# Notebook: a nanobody against a bacterial class-II aminoacyl-tRNA synthetase family protein

The target is an aminoacyl-transfer RNA synthetases class-II family profile domain-containing protein from Bacteria, possibly shown as a single domain.

Target sequence: MKTLEISLPKINSNIPRLKFSEALEILRNEYSKTELEGDLDPEGEKLICKYAKEKLGSEFLFLTHYPRRKRPMYTMPCGEEETHSFDLLFRGLEITTGGQRIHNYAMLLENIRYKGLSPENYEGYTNTFKYGMPPHGGLAIGLERLTAQLLGLANVRETSLFPRDRTRLIP

Starting nanobody: QVQLVESGGGLVQPGGRLRLSCAASGFTDDFEMEQWYRQSPGTERELVAAIPTKGGGPDYGDSVKGRFTISRDNAKTTVYLEMNSLKPEDTATYYCSADRGFGQYWGRGTQVTVSS

Every structure and every outcome below is a model's prediction, and nothing here was measured in an experiment. Numbering runs sequentially along each chain as shown.

## Binder CDR3 on the target strands, binder CDR2 by the helix

The first mutant put glycine in place of Glu32, serine in place of Gly57, tyrosine in place of Phe102 and proline in place of Gly103. In the starting nanobody, Glu32 packed on the target's Tyr74 and formed a salt bridge with its Arg101. Phe102 lay across target residues Thr75 and Gly98 to Arg101, while its backbone hydrogen-bonded to Arg71. Gly57 and Gly103 made only slight contacts. Together the four mutations were expected to weaken binding greatly, so the start remained the running best. The model gave no trustworthy placement for the mutant. Losing the charge at 32 may have contributed, but the four effects cannot be separated.

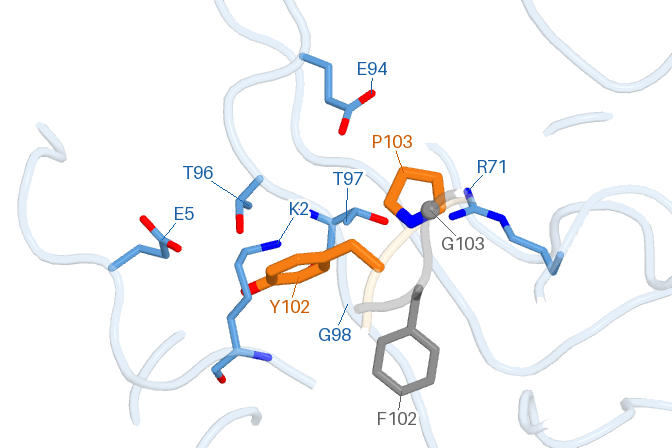
Mutations F102Y and G103P, with the variant laid onto the earlier design's pose: old side chains gray, new ones orange, and target residues including Arg71, Glu94, Thr97 and Gly98 blue. Only one of the repeated predictions is pictured each time, with dashes for its possible hydrogen bonds; the discussion ignores those that don't recur across predictions.

The next mutant carried threonine in place of Pro58, which had no steady contact, and methionine in place of Gln104, which lightly touched the target's Lys70, Arg71, Pro72 and Lys115. With this pair, the overall complex seemed more tightly bound in the model, and it became the running best. Met104 now packed on Lys70, Arg71 and Pro72, and Thr58 gained a backbone hydrogen bond to Asn121. The pose shifted, and the binder's Asp59 reached the target's Leu117 and Ser118. Methionine's nonpolar length probably suited the surface around Pro72, though the two mutations were not tested apart.

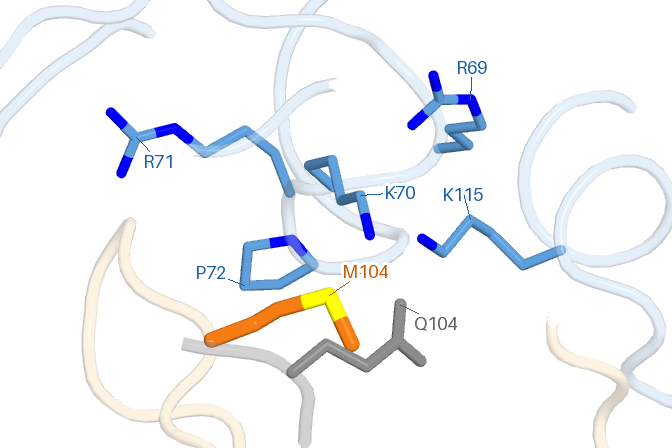
Mutation Q104M, with target residues Arg69, Lys70, Arg71, Pro72 and Lys115.

A single mutation followed: threonine in place of Gly57, which had only grazed the target's Asn121. For binding to the target, it was predicted to be detrimental, and the running best stood. Thr57 did pack on Asn121, but the pose shifted and brought the binder's Arg100 close to the target's Arg145. Repulsion between these like charges may have outweighed the added contact.

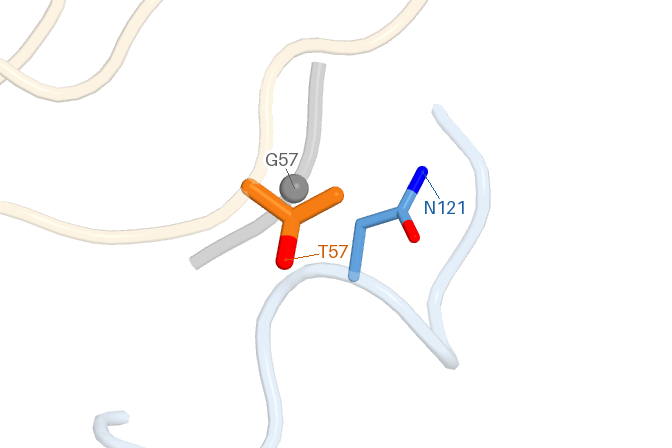
Mutation G57T, with target residue Asn121.

The fourth mutant combined lysine in place of Phe27, alanine in place of Asp59, tryptophan in place of Phe102 and glycine in place of Met104. Phe27 had packed on the target's Glu144 and Arg164. Asp59 had hydrogen-bonded to Ser118 and Asn121, and Phe102 and Met104 held their places on the strands and by Pro72. The set was expected to weaken binding severely, and it was not carried forward. No reliable pose emerged. Alanine cannot replace aspartate's hydrogen bonds, nor glycine methionine's nonpolar surface, so either loss could have mattered.

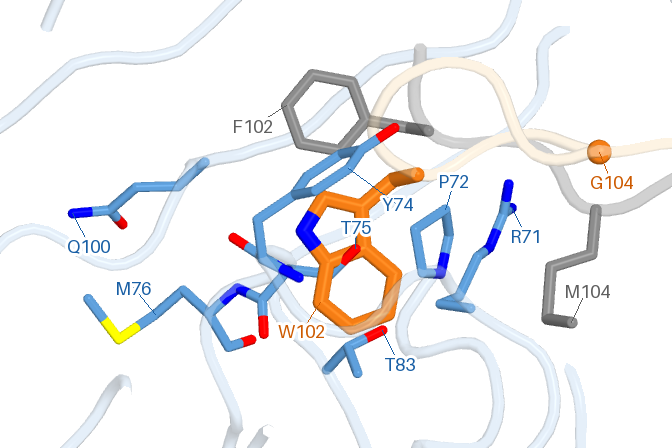
Mutations F102W and M104G, with the variant laid onto the earlier design's pose and target residues including Arg71, Pro72, Tyr74, Thr75 and Gln100.

## Binder Phe27 and Asp59 at the edges of the site

Here isoleucine stood in place of Phe27, which packed on the target's Glu144 and Arg164, and phenylalanine in place of Tyr105, which lightly touched Glu94 and Thr97. With both mutations, the overall complex seemed more loosely bound in the model, leaving the running best unchanged. Neither new residue kept a steady contact. Isoleucine lacks the aromatic ring of phenylalanine, which may have cost the contact at 27.

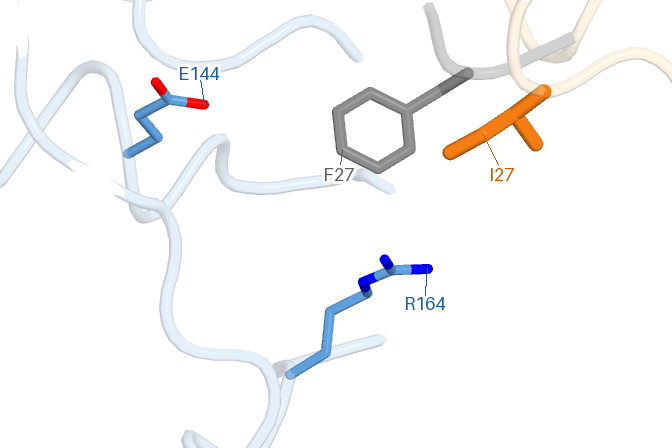
Mutation F27I, with target residues Glu144 and Arg164.

The sixth mutant had leucine in place of Gly56, phenylalanine in place of Asp59, alanine in place of Asp99 and aspartate in place of Gly101. Gly56 had brushed Asn121, Asp59 had hydrogen-bonded to Ser118 and Asn121, Asp99 had packed on Pro72, and Gly101 had made a backbone hydrogen bond to Tyr74. For binding to the target, the set was predicted to be neutral, and the running best was kept. Phe59 packed on the target's Ile112, Leu117, Pro119, Tyr122 and Tyr125, and Ala99 stayed on Pro72. Asp101 kept its backbone bond, but Met33 lost its packing on Tyr122. New nonpolar contact may have offset the lost hydrogen bonds.

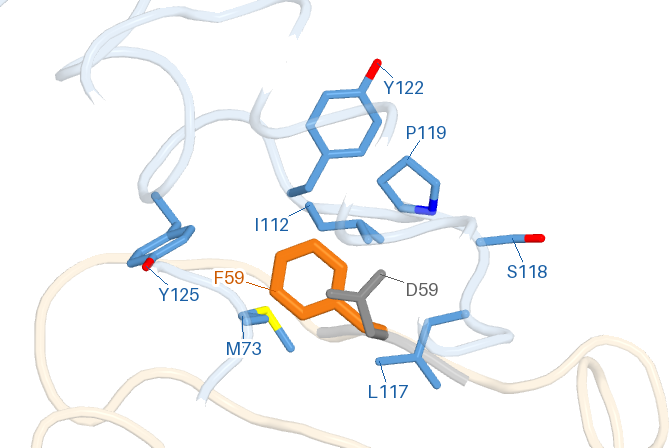
Mutation D59F, with the old binder laid onto the new pose and target residues including Ile112, Leu117, Pro119, Tyr122 and Tyr125.

Next came aspartate in place of Gly57, near the target's Asn121, with leucine in place of Met104, which packed on Lys70, Arg71 and Pro72. This pair was expected to weaken binding greatly, so the running best held. The model could not place the mutant credibly. Leucine is also nonpolar, so loss of that character at 104 does not explain the result; the contacts leave the cause open.

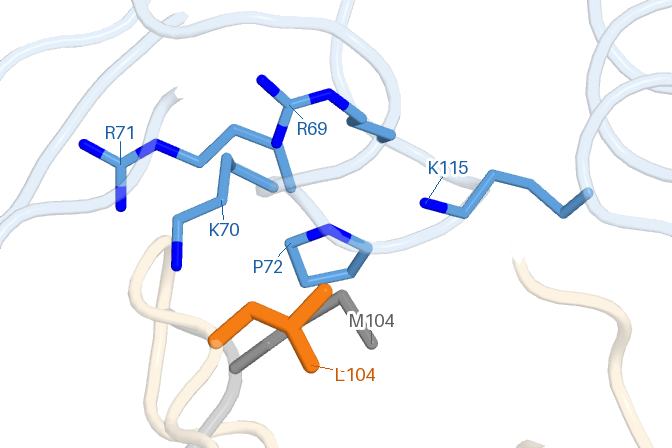
Mutation M104L, with target residues Arg69, Lys70, Arg71, Pro72 and Lys115.

## Binder CDR3 between target Tyr74 and Glu94

Another mutant placed isoleucine in place of both Phe31 and Glu32, arginine in place of Gly103 and glutamine in place of Met104. Phe31 had no steady contact; Glu32 held Tyr74 and Arg101; Gly103 grazed Arg71, Pro72 and Thr97; Met104 packed beside Pro72. With these four, the overall complex seemed more loosely bound in the model, and the running best stayed. Arg103 formed a salt bridge with the target's Glu94, but Ile32 lost the one to Arg101, and Gln104 made only light contacts. Those losses may have outweighed the new charge pair.

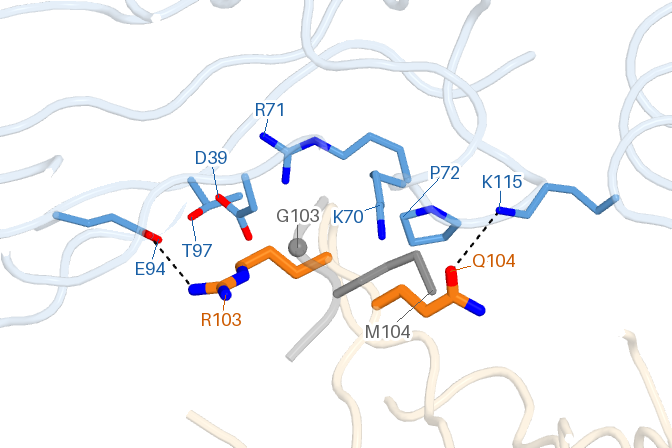
Mutations M104Q and G103R, with target residues including Asp39, Lys70, Pro72, Glu94 and Thr97.

The ninth mutant carried aspartate in place of Phe27, threonine in place of both Asp30 and Pro52, and phenylalanine in place of Arg100. Phe27 packed on Glu144 and Arg164, Asp30 touched nothing steadily, Pro52 packed on Tyr122, and Arg100 sat near the like-charged Arg164. For binding to the target, the set was predicted to be neutral and was not adopted. Asp27 lost its contacts, whereas Thr52 reached both Tyr122 and Tyr125. Relief of the charge clash at 100 may have balanced the loss at 27.

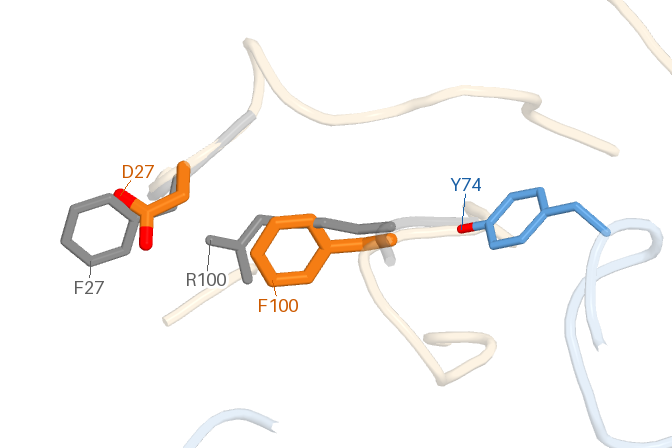
Mutations F27D and R100F, with the old binder laid onto the new pose and target residue Tyr74.

Threonine in place of Gly101 was then tried alone, where the glycine's backbone hydrogen-bonded to the target's Tyr74. It was expected to weaken binding, and the running best remained. Thr101 kept that bond and also packed on Ala140, so the contacts do not explain the decline.

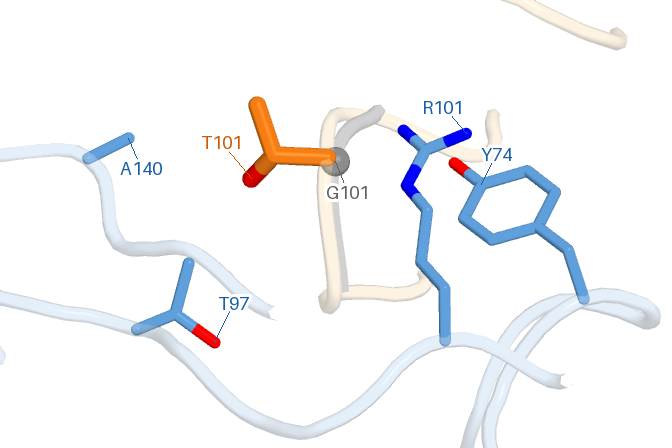
Mutation G101T, with target residues Tyr74, Thr97, Arg101 and Ala140.

The following mutant had valine in place of Phe27, threonine in place of Asp99, lysine in place of Gly101 and alanine in place of Phe102. The old residues touched, in turn, Glu144 and Arg164; Pro72; Tyr74; and the strand surface from Thr75 to Gly138. With this set, the overall complex seemed far more loosely bound in the model, and it was set aside. No dependable pose was found. Alanine offers much less nonpolar surface than phenylalanine, a likely contributor.

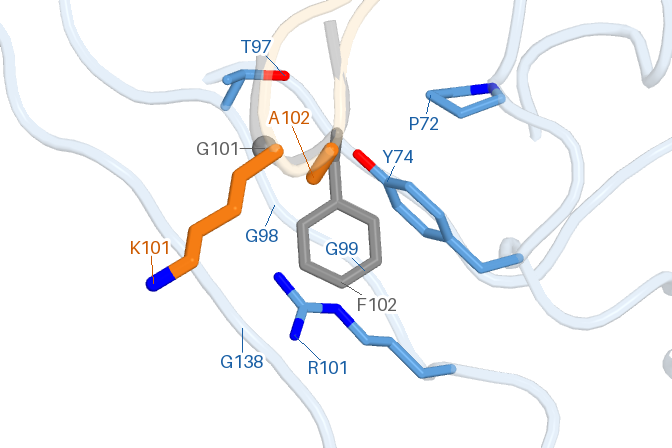
Mutations F102A and G101K, with target residues including Pro72, Tyr74, Gly98, Gly99 and Arg101.

Serine in place of Phe102 was paired with arginine in place of Gly103, altering the strand contact and its lightly touching neighbour. For binding to the target, the pair was predicted to be strongly detrimental, and the running best was retained. The placement was again unreliable. Serine is small and polar, so it probably could not replace the phenylalanine's packing.

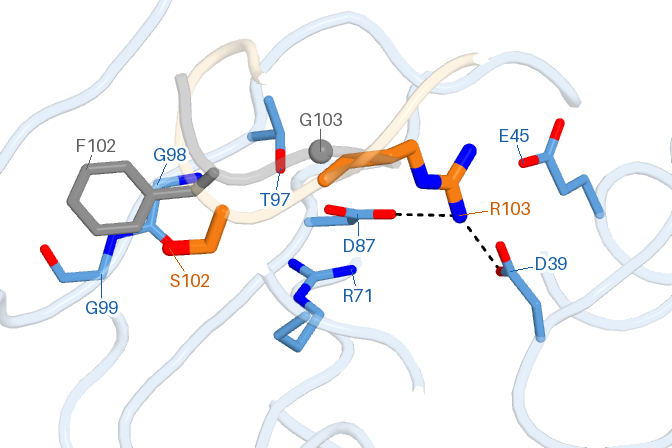
Mutations F102S and G103R, with target residues including Asp39, Arg71, Asp87, Thr97 and Gly98.

## Binder CDR1 and CDR2 over target Tyr122

This mutant combined glutamine in place of Met33, asparagine in place of Gly55, threonine in place of Gly57 and lysine in place of Gly103. Met33 packed on Tyr122, Gly55 had no steady contact, and Gly57 and Gly103 made slight ones. Together they were expected to improve binding, and the mutant became the running best. Gln33 hydrogen-bonded to Tyr122, Asn55 packed on Gly124 and Tyr125, and Thr57 paired through its backbone with Asn121. Lys103 formed salt bridges with the target's Asp87 and Glu94, despite lying near Arg71. Opposite charge probably helped at 103, but the gain belongs to the group.

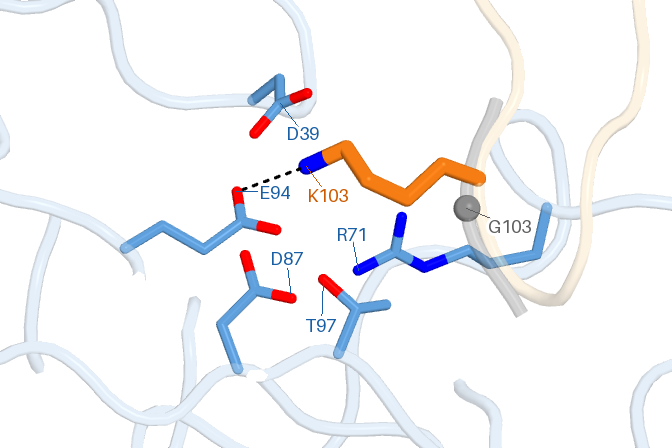
Mutation G103K, with target residues Asp39, Arg71, Asp87, Glu94 and Thr97.

The next pair was aspartate in place of Glu32, which held Tyr74 and Arg101, and valine in place of Gly56, which brushed Asn121. With it, the overall complex seemed just as tightly bound in the model, and the running best was unchanged. Asp32 hydrogen-bonded to Tyr74 but lost the salt bridge with Arg101, and Val56 touched nothing steadily. The shorter acid may have exchanged one polar contact for another.

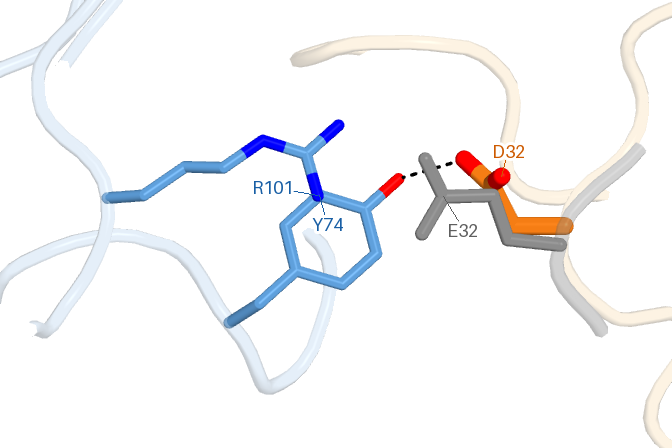
Mutation E32D, with target residues Tyr74 and Arg101.

Methionine in place of Pro52, which packed on Tyr122, was tested alone. For binding to the target, it was predicted to be beneficial, and it was carried forward as the running best. Met52 packed on the target's Met73, Tyr122 and Tyr125. Thr57 and Asp59 also gained packing on Tyr122, although Thr57 lost its backbone pairing with Asn121. The longer nonpolar side chain probably suited this largely aromatic patch.

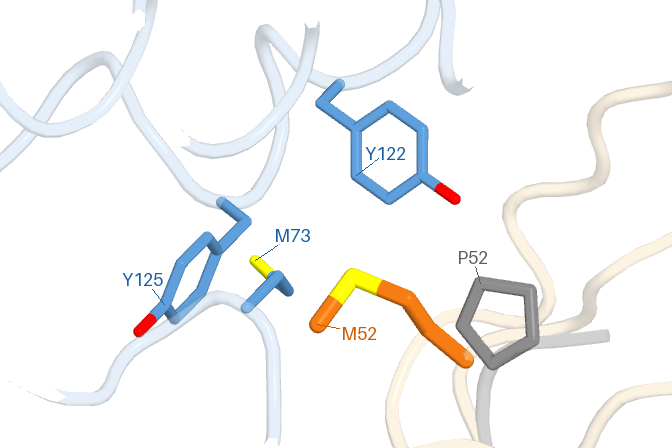
Mutation P52M, with target residues Met73, Tyr122 and Tyr125.

A further mutant had isoleucine in place of both Glu32 and Thr57, phenylalanine in place of Ala50 and histidine in place of Phe102. Glu32 held Tyr74 and Arg101, Ala50 lightly touched Leu117 and Tyr122, Thr57 packed on Tyr122, and Phe102 covered the strands. The set was expected to weaken binding greatly and was rejected. The model found no convincing pose. Removing the acid at 32 and the phenylalanine at 102 may both have hurt.

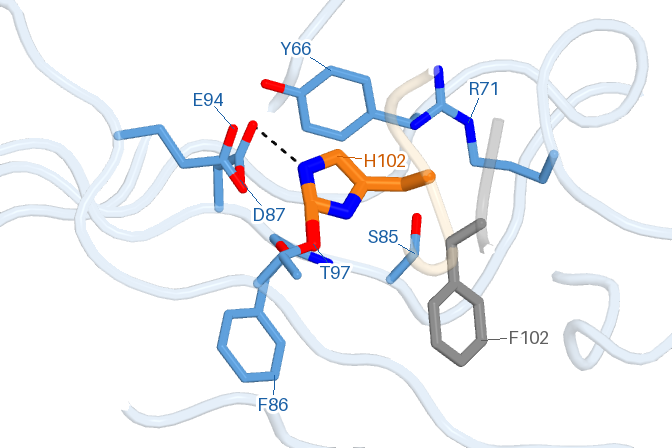
Mutation F102H, with target residues including Arg71, Phe86, Asp87, Glu94 and Thr97.

The overall best was therefore the mutant with methionine at 52, predicted to bind far better than the start.

Final nanobody: QVQLVESGGGLVQPGGRLRLSCAASGFTDDFEQEQWYRQSPGTERELVAAIMTKNGTTDYGDSVKGRFTISRDNAKTTVYLEMNSLKPEDTATYYCSADRGFKMYWGRGTQVTVSS

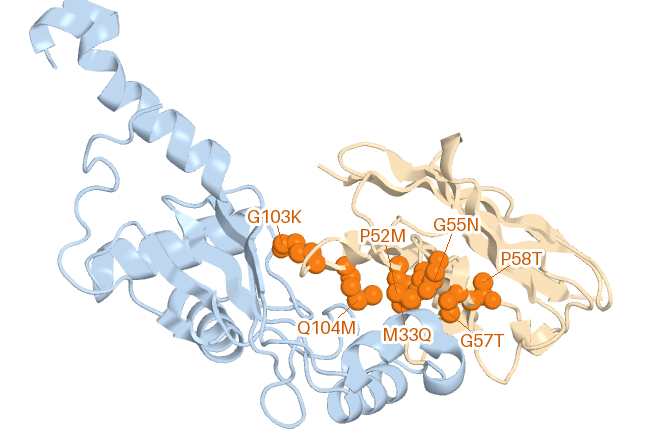
The whole final complex, with the target pale blue, the binder pale orange and the side chains that differ from the start shown as orange spheres.

## What this target wants from a binder

The predictions favor phenylalanine at binder position 102, against the target's strands. Tyrosine, tryptophan, alanine, serine and histidine all accompanied large losses, though never alone. Beside it, they favor methionine at 104 along Lys70, Arg71 and Pro72, and lysine at 103 near Asp39 and Glu94. Arginine at 103 did not succeed in its two combinations, so positive charge alone is no guarantee.

Over Tyr122, methionine at 52 has the clearest support, having been tested alone. Glutamine at 33 came with a gain, but only in a group. Threonine at 57 hurt alone in an earlier background, then appeared in a successful group, so its value seems to depend on its surroundings.

An acid at 32 suits Tyr74 and Arg101; the combinations that removed it all fared worse. Aspartate at 59 offers hydrogen bonds to Ser118 and Asn121, although phenylalanine was tolerated there in one group. Glycine at 101 is best left alone: threonine by itself was unfavorable, while aspartate was neutral only in company. Above all, the predictions advise against giving up the nonpolar side chain at 102 or the acid at 32.